# Side-chain replacements in an antibody Fv against NADH-cytochrome b5 reductase 1

The target was the FAD-binding FR-type domain of human NADH-cytochrome b5 reductase 1.

Target sequence: NEKYLLRLLDKTTVSHNTKRFRFALPTAHHTLGLPVGKHIYLSTRIDGSLVIRPYTPVTSDEDQGYVDLVIKVYLKGVHPKFPEGGKMSQYLDSLKVGDVVEFRGPSGLLTYT

Starting Fv, numbered sequentially along each of VH and VL: VH: EVQLVESGGGLVQPGGSLRLSCAASGFTFSDYWMNWVRQAPGKGLEWVGQILSNKLSYTTHYAESVKGRFTISRDDSKNSLYLQMNSLKTEDTAVYYCARPLDTDLDGLAYWGQGTTVTVSS VL: DIVMTQTPLSLSVTPGQPASISCKSSQSLEDLDGIDELNWVLQKPGQSPQRLIYEAKYRDSGVPDRFSGSGSGTDFTLKISRVEAEDVGVYYCMQNLIPVTFGQGTKLEIK

Modelled complex:
Amino acid sequence: NEKYLLRLLDKTTVSHNTKRFRFALPTAHHTLGLPVGKHIYLSTRIDGSLVIRPYTPVTSDEDQGYVDLVIKVYLKGVHPKFPEGGKMSQYLDSLKVGDVVEFRGPSGLLTYT
Amino acid sequence: EVQLVESGGGLVQPGGSLRLSCAASGFTFSDYWMNWVRQAPGKGLEWVGQILSNKLSYTTHYAESVKGRFTISRDDSKNSLYLQMNSLKTEDTAVYYCARPLDTDLDGLAYWGQGTTVTVSS
Amino acid sequence: DIVMTQTPLSLSVTPGQPASISCKSSQSLEDLDGIDELNWVLQKPGQSPQRLIYEAKYRDSGVPDRFSGSGSGTDFTLKISRVEAEDVGVYYCMQNLIPVTFGQGTKLEIK
């Protein structure tokens, strides 16, 4: 698997509990060449521990220059059945535009067009 | 109070076309991702596809079995979801349901309509 | 696509007795926060499907507490502690990653 450091371009509230996070691919002419049935992985440190989680993007090979994550954000103290909330979703929610996140994927994941 | 009512089913010959509608009420339709699911006679449930909200540019996703033949669309001003079915095959015979998640997007398929029946036969 | 395999495909149960349905997925159903995106859906005879369990283990509103979900990753179970006549129908496991896929269904009958 290869590592990609991608910059957050935009964070948009889609609904009361869901946000879209748009990350820049290395150039405007790159597309995500994800094989059918495969995930990309997000990797970061949260409270000193490495956290790696799979994600299947909603953007496709036709979406040039970016990849979108559309996720439900589980905030601490909001969901009675999930009182601590979600580690990765809260990490993503805390990001600012310009922040860099590590993605992992199969070799050749990005396609230049 | 959430209601989803499908319509437009009927008998059509192989190779034909049909357009299904789903009328939504009791919630802010424009905020929700909407889904189509079908069930062939005597068979299990099969997801057909979805359409996302306006904020996500109405992006669509389809099951491989229908990709290229079916088109999902929505009209938020009319609280309506549509399924355009082209190049119909006998294996498309099914009851078609529209379905909505619990909270606007990623929470499964919590609400289902009553279904509309499509029969593809010569 | 994520393949969902249910066992058994048919189940005949004496009223008052427990029932158990297994669902196995071809890959992990955990989301970004480690939550299993596995749902259980019941379709009673002549009715539209209705969701019973979400996130593998949580009952939807109005679902009796005799229904419970468990499991994680790729292996999940729906249990009914005491089957009642109103529980007859077909039970599906469903994963709600993209694309959505269903198991084959388990038909529950009263004997």

All structures and outcomes here were computational predictions, and none was confirmed by experiment.

## 1. VL K57→D and VL P99→L

Neither VL K57 in CDR-L2 nor VL P99 in CDR-L3 touched the target steadily. After both replacements, affinity was predicted to increase, and this variant became the template, the design to beat.

VL D57 formed a salt bridge with target K81, while VL L99 made no steady contact. Reversing a positive charge near a lysine probably helped, although neither replacement was tested alone.

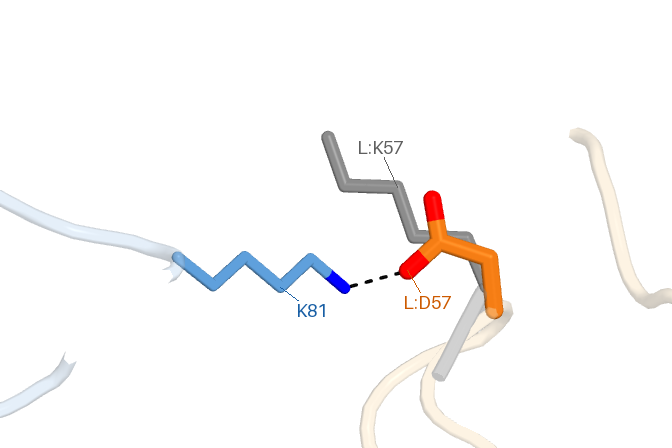
VL K57→D beside target K81, with the old side chain gray, the new one orange and the target blue. Throughout, dashed lines are the polar contacts of just the one model drawn; the text counts only contacts that most of the models share.

## 2. VL I35→L

VL I35 in CDR-L1 rested against target Y74 and F82. Leucine here was expected to raise affinity, and it joined the template.

VL L35 kept both aromatic partners. Nearby, VL D31 gained a hydrogen bond to target Y74 as VL E55 lost one, and VL D33 reached target F82. Moving the side chain's branch point may have let the loop settle more closely.

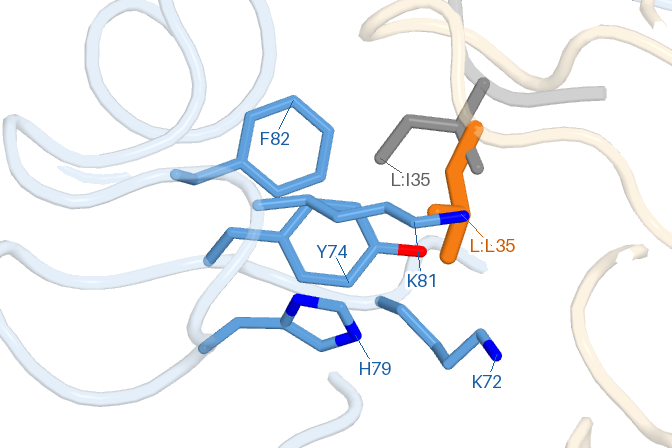
VL I35→L among target K72, Y74, H79, K81 and F82.

## 3. VL I98→H

VL I98 in CDR-L3 lay against target T56. With histidine, predicted binding held about steady, and the template was unchanged.

VL H98 touched both target T56 and V58, but the salt bridges from VH D107 to target K72 and from VL E30 to target R53 disappeared. Gains and losses may have cancelled.

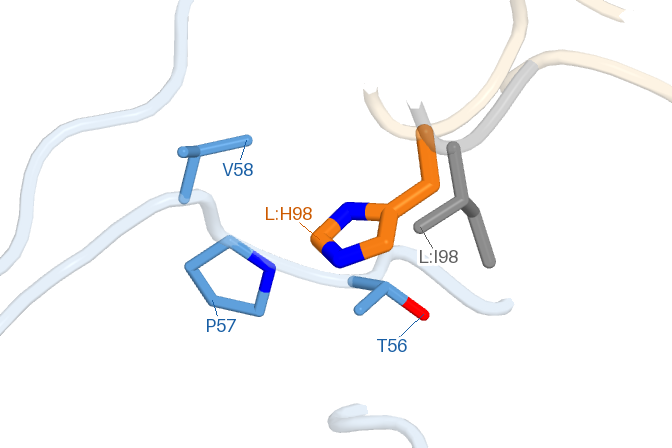
VL I98→H beside target T56, P57 and V58.

## 4. VL D31→V and VL D33→L

In CDR-L1, VL D31 hydrogen-bonded to target R53 and Y74, and VL D33 to target S89 and the backbone of K87, M88 and S89. When both became hydrophobic, affinity was predicted to decrease sharply, and the template stayed.

The Fv could not be placed confidently, so its contacts were unreadable. Losing the side-chain hydrogen bonds was a plausible cause.

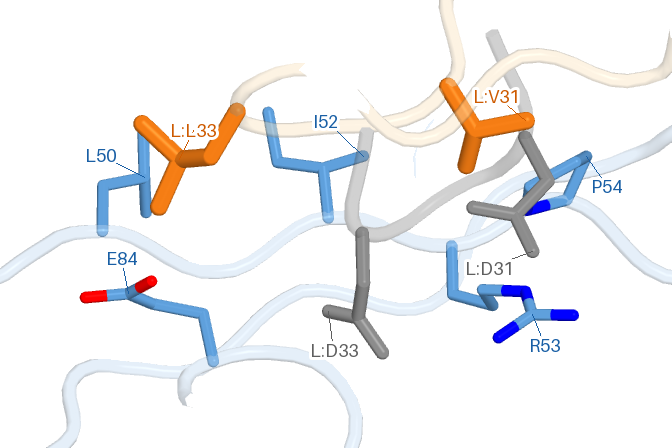
VL D31→V and VL D33→L near target L50, I52, R53, P54 and E84, with the template overlaid on the variant's pose.

## 5. VL D33→A and VL E55→H

VL D33 held the start of the target helix at K87, while VL E55 in CDR-L2 paired with target K72 and hydrogen-bonded to H79 and K81. These replacements were expected to lower affinity greatly and were dropped.

No reliable binding arrangement emerged. Removing two carboxylates probably weakened separate polar anchors, but their shares could not be separated.

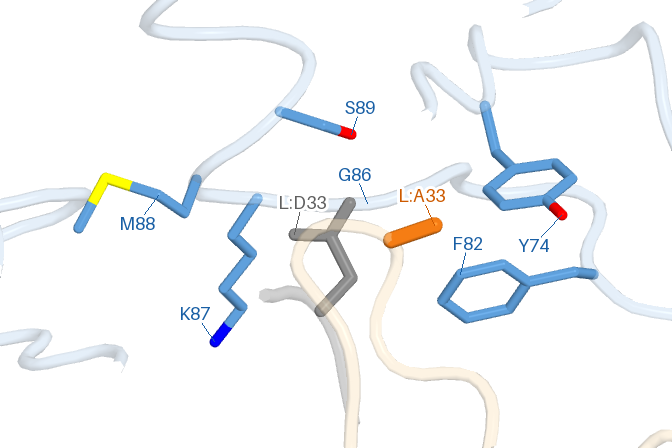
VL D33→A beside target Y74, F82 and G86 through S89.

## 6. VL E30→Q

VL E30 in CDR-L1 formed a salt bridge with target R53. With glutamine, modelled binding weakened, and the template kept glutamate.

The similarly sized but neutral VL Q30 had no lasting contact, and VL D31 lost its backbone hydrogen bond to target R53. Charge probably mattered here, though variant 3, which kept the charge, had lost the bridge itself without a net penalty.

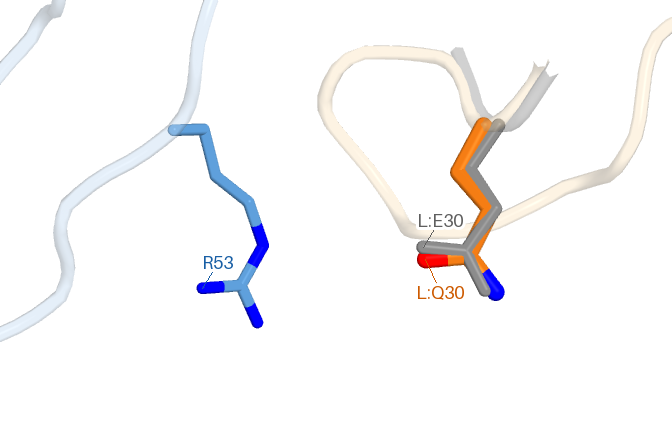
VL E30→Q beside target R53.

## 7. VL L32→A and VL Y58→F

VL L32 in CDR-L1 nestled against target I71 and M88, and VL Y58 in CDR-L2 lay along target H79, P80 and K81. After this pair of replacements, affinity was predicted to fall steeply, and neither was kept.

The Fv's position became uncertain. Alanine may have left a hydrophobic gap, whereas phenylalanine removed only a hydroxyl, but this variant could not assign the loss.

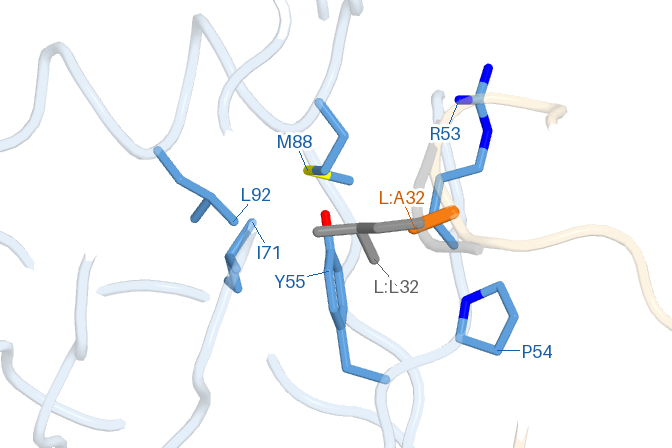
VL L32→A among target R53, Y55, I71, M88 and L92.

## 8. VH S53→M

VH S53 in CDR-H2 had no stable contact with the target. Methionine here was expected to lower affinity, so serine stayed.

VH M53 leaned on target V14, and VH K55 gained a hydrogen bond to the backbone of target T13. These added contacts did not explain the decline.

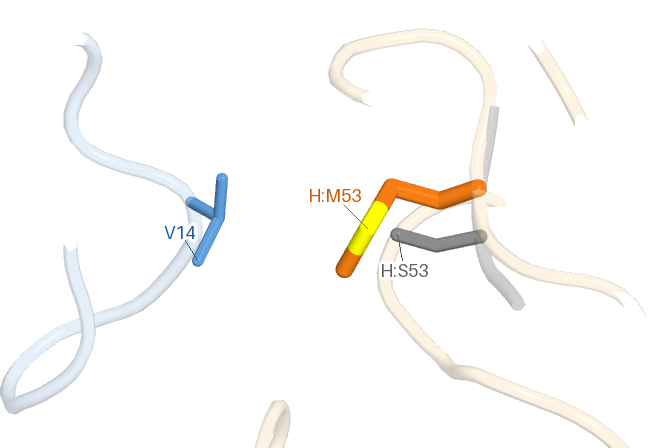
VH S53→M beside target V14.

## 9. VH S53→R

The same serine, without a steady target partner, next became arginine. With this replacement, computed binding weakened, and the template stood.

VH R53 hydrogen-bonded to the backbone of target V14, while VL D31 lost its packing against target Y74. Two chemically different long side chains had both fared worse, suggesting that the position suited a small residue.

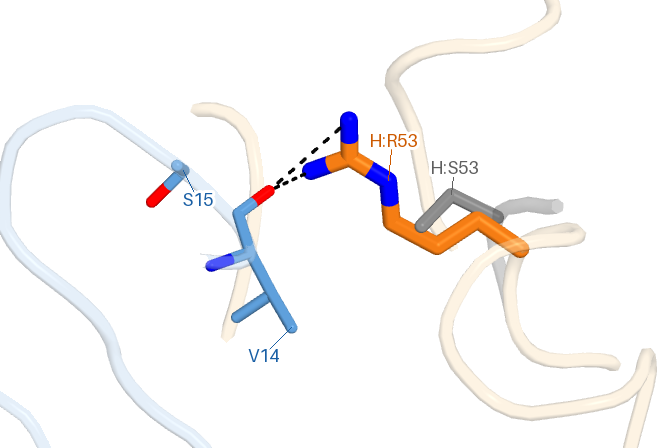
VH S53→R beside target V14 and S15.

## 10. VL D33→M

Besides hydrogen-bonding to target K87 through S89, VL D33 touched target Y74, F82 and G86. When it became methionine, affinity was predicted to decrease sharply, and aspartate was retained.

VL M33 pressed against target Y74, M88 and S89 but made none of those hydrogen bonds. A helix's first turn exposes backbone NH groups that suit a carboxylate. Losing this cap was the likely cause, consistent with variants 4 and 5.

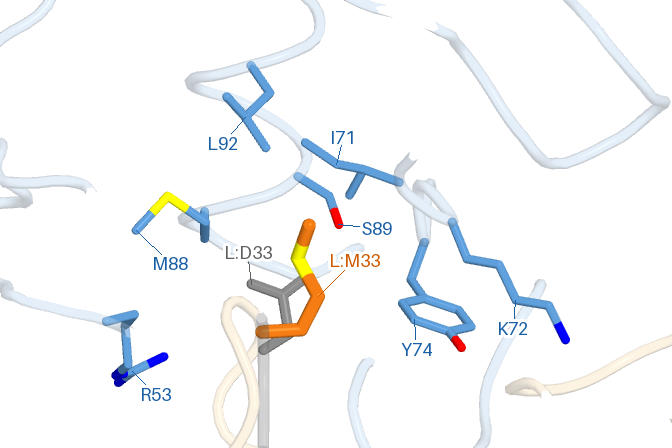
VL D33→M among target I71, K72, Y74, M88 and S89.

## 11. VL D33→L and VL G34→W

VL D33 capped the target helix, and neighbouring VL G34 only grazed target R53. The two replacements were expected to lower affinity greatly and were not carried forward.

VL L33 met target K72, Y74 and M88, and VL W34 met target V51, R53 and M88. Meanwhile, VH W33 and VH L56 lost packing contacts. The added hydrophobic bulk apparently could not substitute for the cap and may have shifted the Fv.

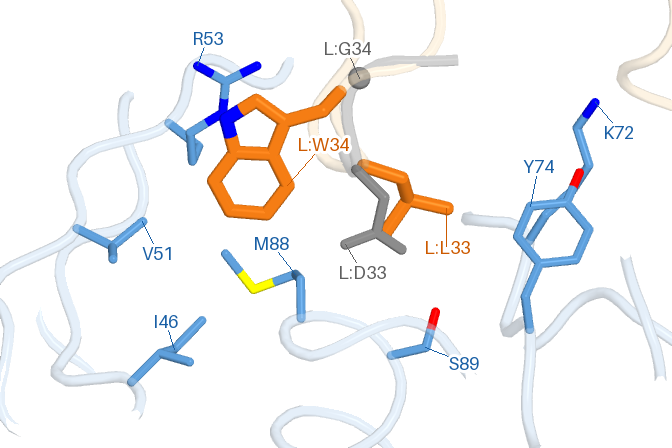
VL D33→L and VL G34→W among target V51, R53, K72, Y74 and M88.

## 12. VH D105→Q and VL Y58→F

VH D105 in CDR-H3 lightly brushed target S15, and VL Y58 covered target H79, P80 and K81. With these replacements, predicted binding improved, and both entered the template.

VH Q105 had no steady contact, VL F58 kept the same partners, and VH L106 gained packing against target V70. The contacts did not reveal which replacement helped. However, the tolerance of VL F58 pointed to VL L32→A as the likelier problem in variant 7.

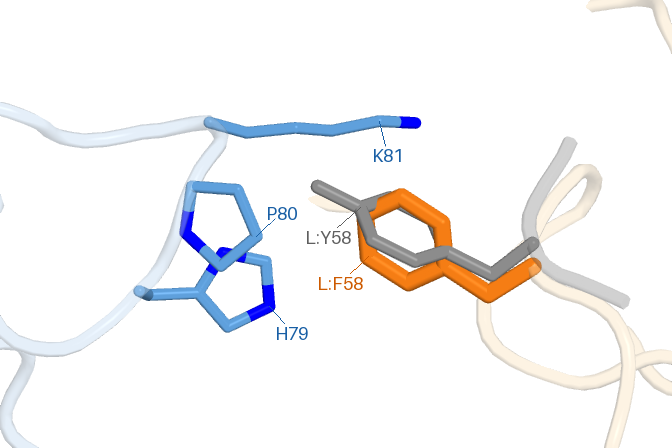
VL Y58→F beside target H79, P80 and K81.

## 13. VH T104→D and VL L35→M

VH T104 in CDR-H3 hydrogen-bonded to target T18, and VL L35 touched target Y74, H79 and F82. After both replacements, affinity was predicted to stay roughly level, and the template remained.

VH D104 bonded to target S15 instead, and VL M35 added target K81 to leucine's partners. Each may have been an even trade, or their effects may have offset each other.

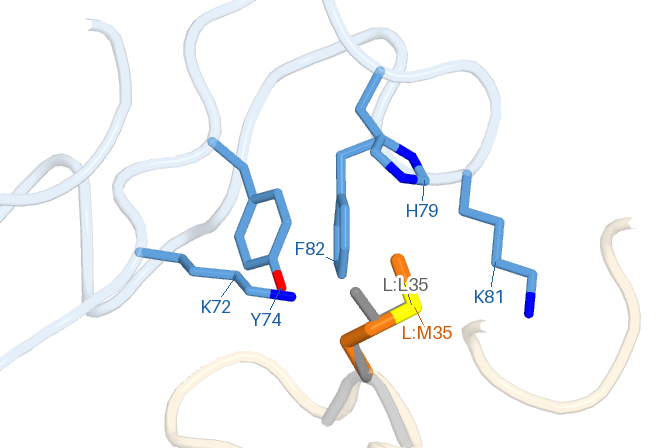
VL L35→M among target K72, Y74, H79, K81 and F82.

## 14. VL L32→T and VL F58→W

VL L32 sat against target R53, I71 and M88, and VL F58 against target H79 through K81. These replacements were expected to lower affinity severely and were set aside.

The prediction gave no dependable placement. A smaller, polar threonine probably filled leucine's hydrophobic site poorly, echoing variant 7, although the bulkier tryptophan could also have contributed.

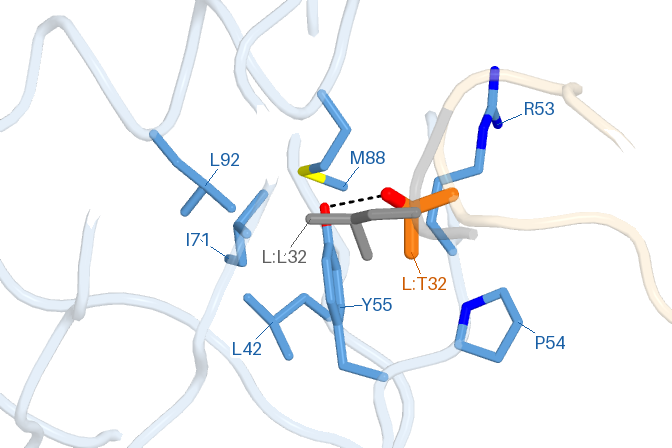
VL L32→T among target R53, Y55, I71, M88 and L92.

## 15. VH L106→I and VL E55→T

VH L106 in CDR-H3 lay along target V70, I71 and K72, while VL E55 formed a salt bridge with target K72 and a hydrogen bond with H79. With both replaced, modelled binding weakened greatly, and the template was retained.

VH I106 kept target V70 and I71, and VL T55 kept target H79, but both lost target K72. VL D31 and VL D33 also lost contacts with target Y74. A new salt bridge from VH D103 to target K72 apparently could not compensate.

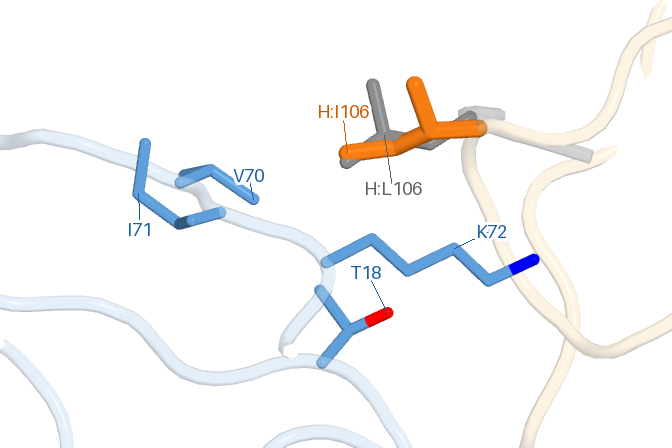
VH L106→I beside target T18, V70, I71 and K72.

## What the predictions favored

Variant 12 was the best overall, with predicted binding far better than the starting Fv's. It carried VH D105→Q together with VL I35→L, K57→D, Y58→F and P99→L.

Final sequence: VH: EVQLVESGGGLVQPGGSLRLSCAASGFTFSDYWMNWVRQAPGKGLEWVGQILSNKLSYTTHYAESVKGRFTISRDDSKNSLYLQMNSLKTEDTAVYYCARPLDTQLDGLAYWGQGTTVTVSS VL: DIVMTQTPLSLSVTPGQPASISCKSSQSLEDLDGLDELNWVLQKPGQSPQRLIYEADFRDSGVPDRFSGSGSGTDFTLKISRVEAEDVGVYYCMQNLILVTFGQGTKLEIK

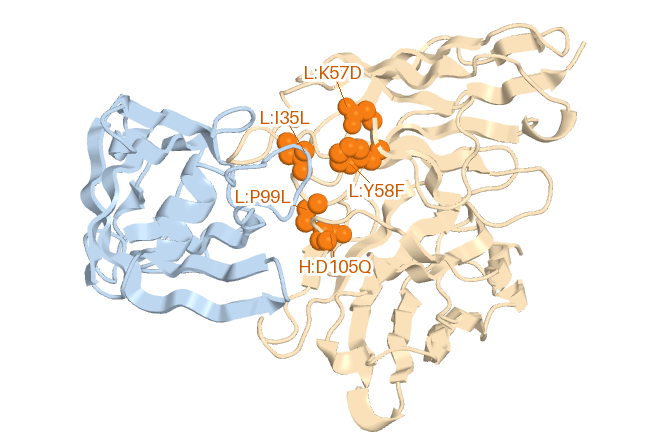
The final complex, with the target pale blue, the Fv pale orange and side chains differing from the start as orange spheres.

The predictions most clearly favored aspartate at VL 33, capping the target helix at K87 through S89. Around it they favored acidic side chains facing basic ones: VL E30 at target R53, VL E55 at target K72 and VL D57 at target K81, the latter two judged only through paired replacements.

Leucine appeared to suit the packing sites: VL 32 against target I71 and M88, VL 35 against target Y74 and F82, and VH 106 along target V70 through K72. Methionine seemed tolerable at VL 35, and phenylalanine at VL 58 sufficed to cover target H79 through K81.

The predictions disfavored hydrophobic residues at VL 33, loss of the charge at VL 30, long side chains at VH 53 and, probably, smaller ones at VL 32. Extra contacts alone did not ensure better predicted binding, and every improvement left VL E30, L32, D33 and E55 in place.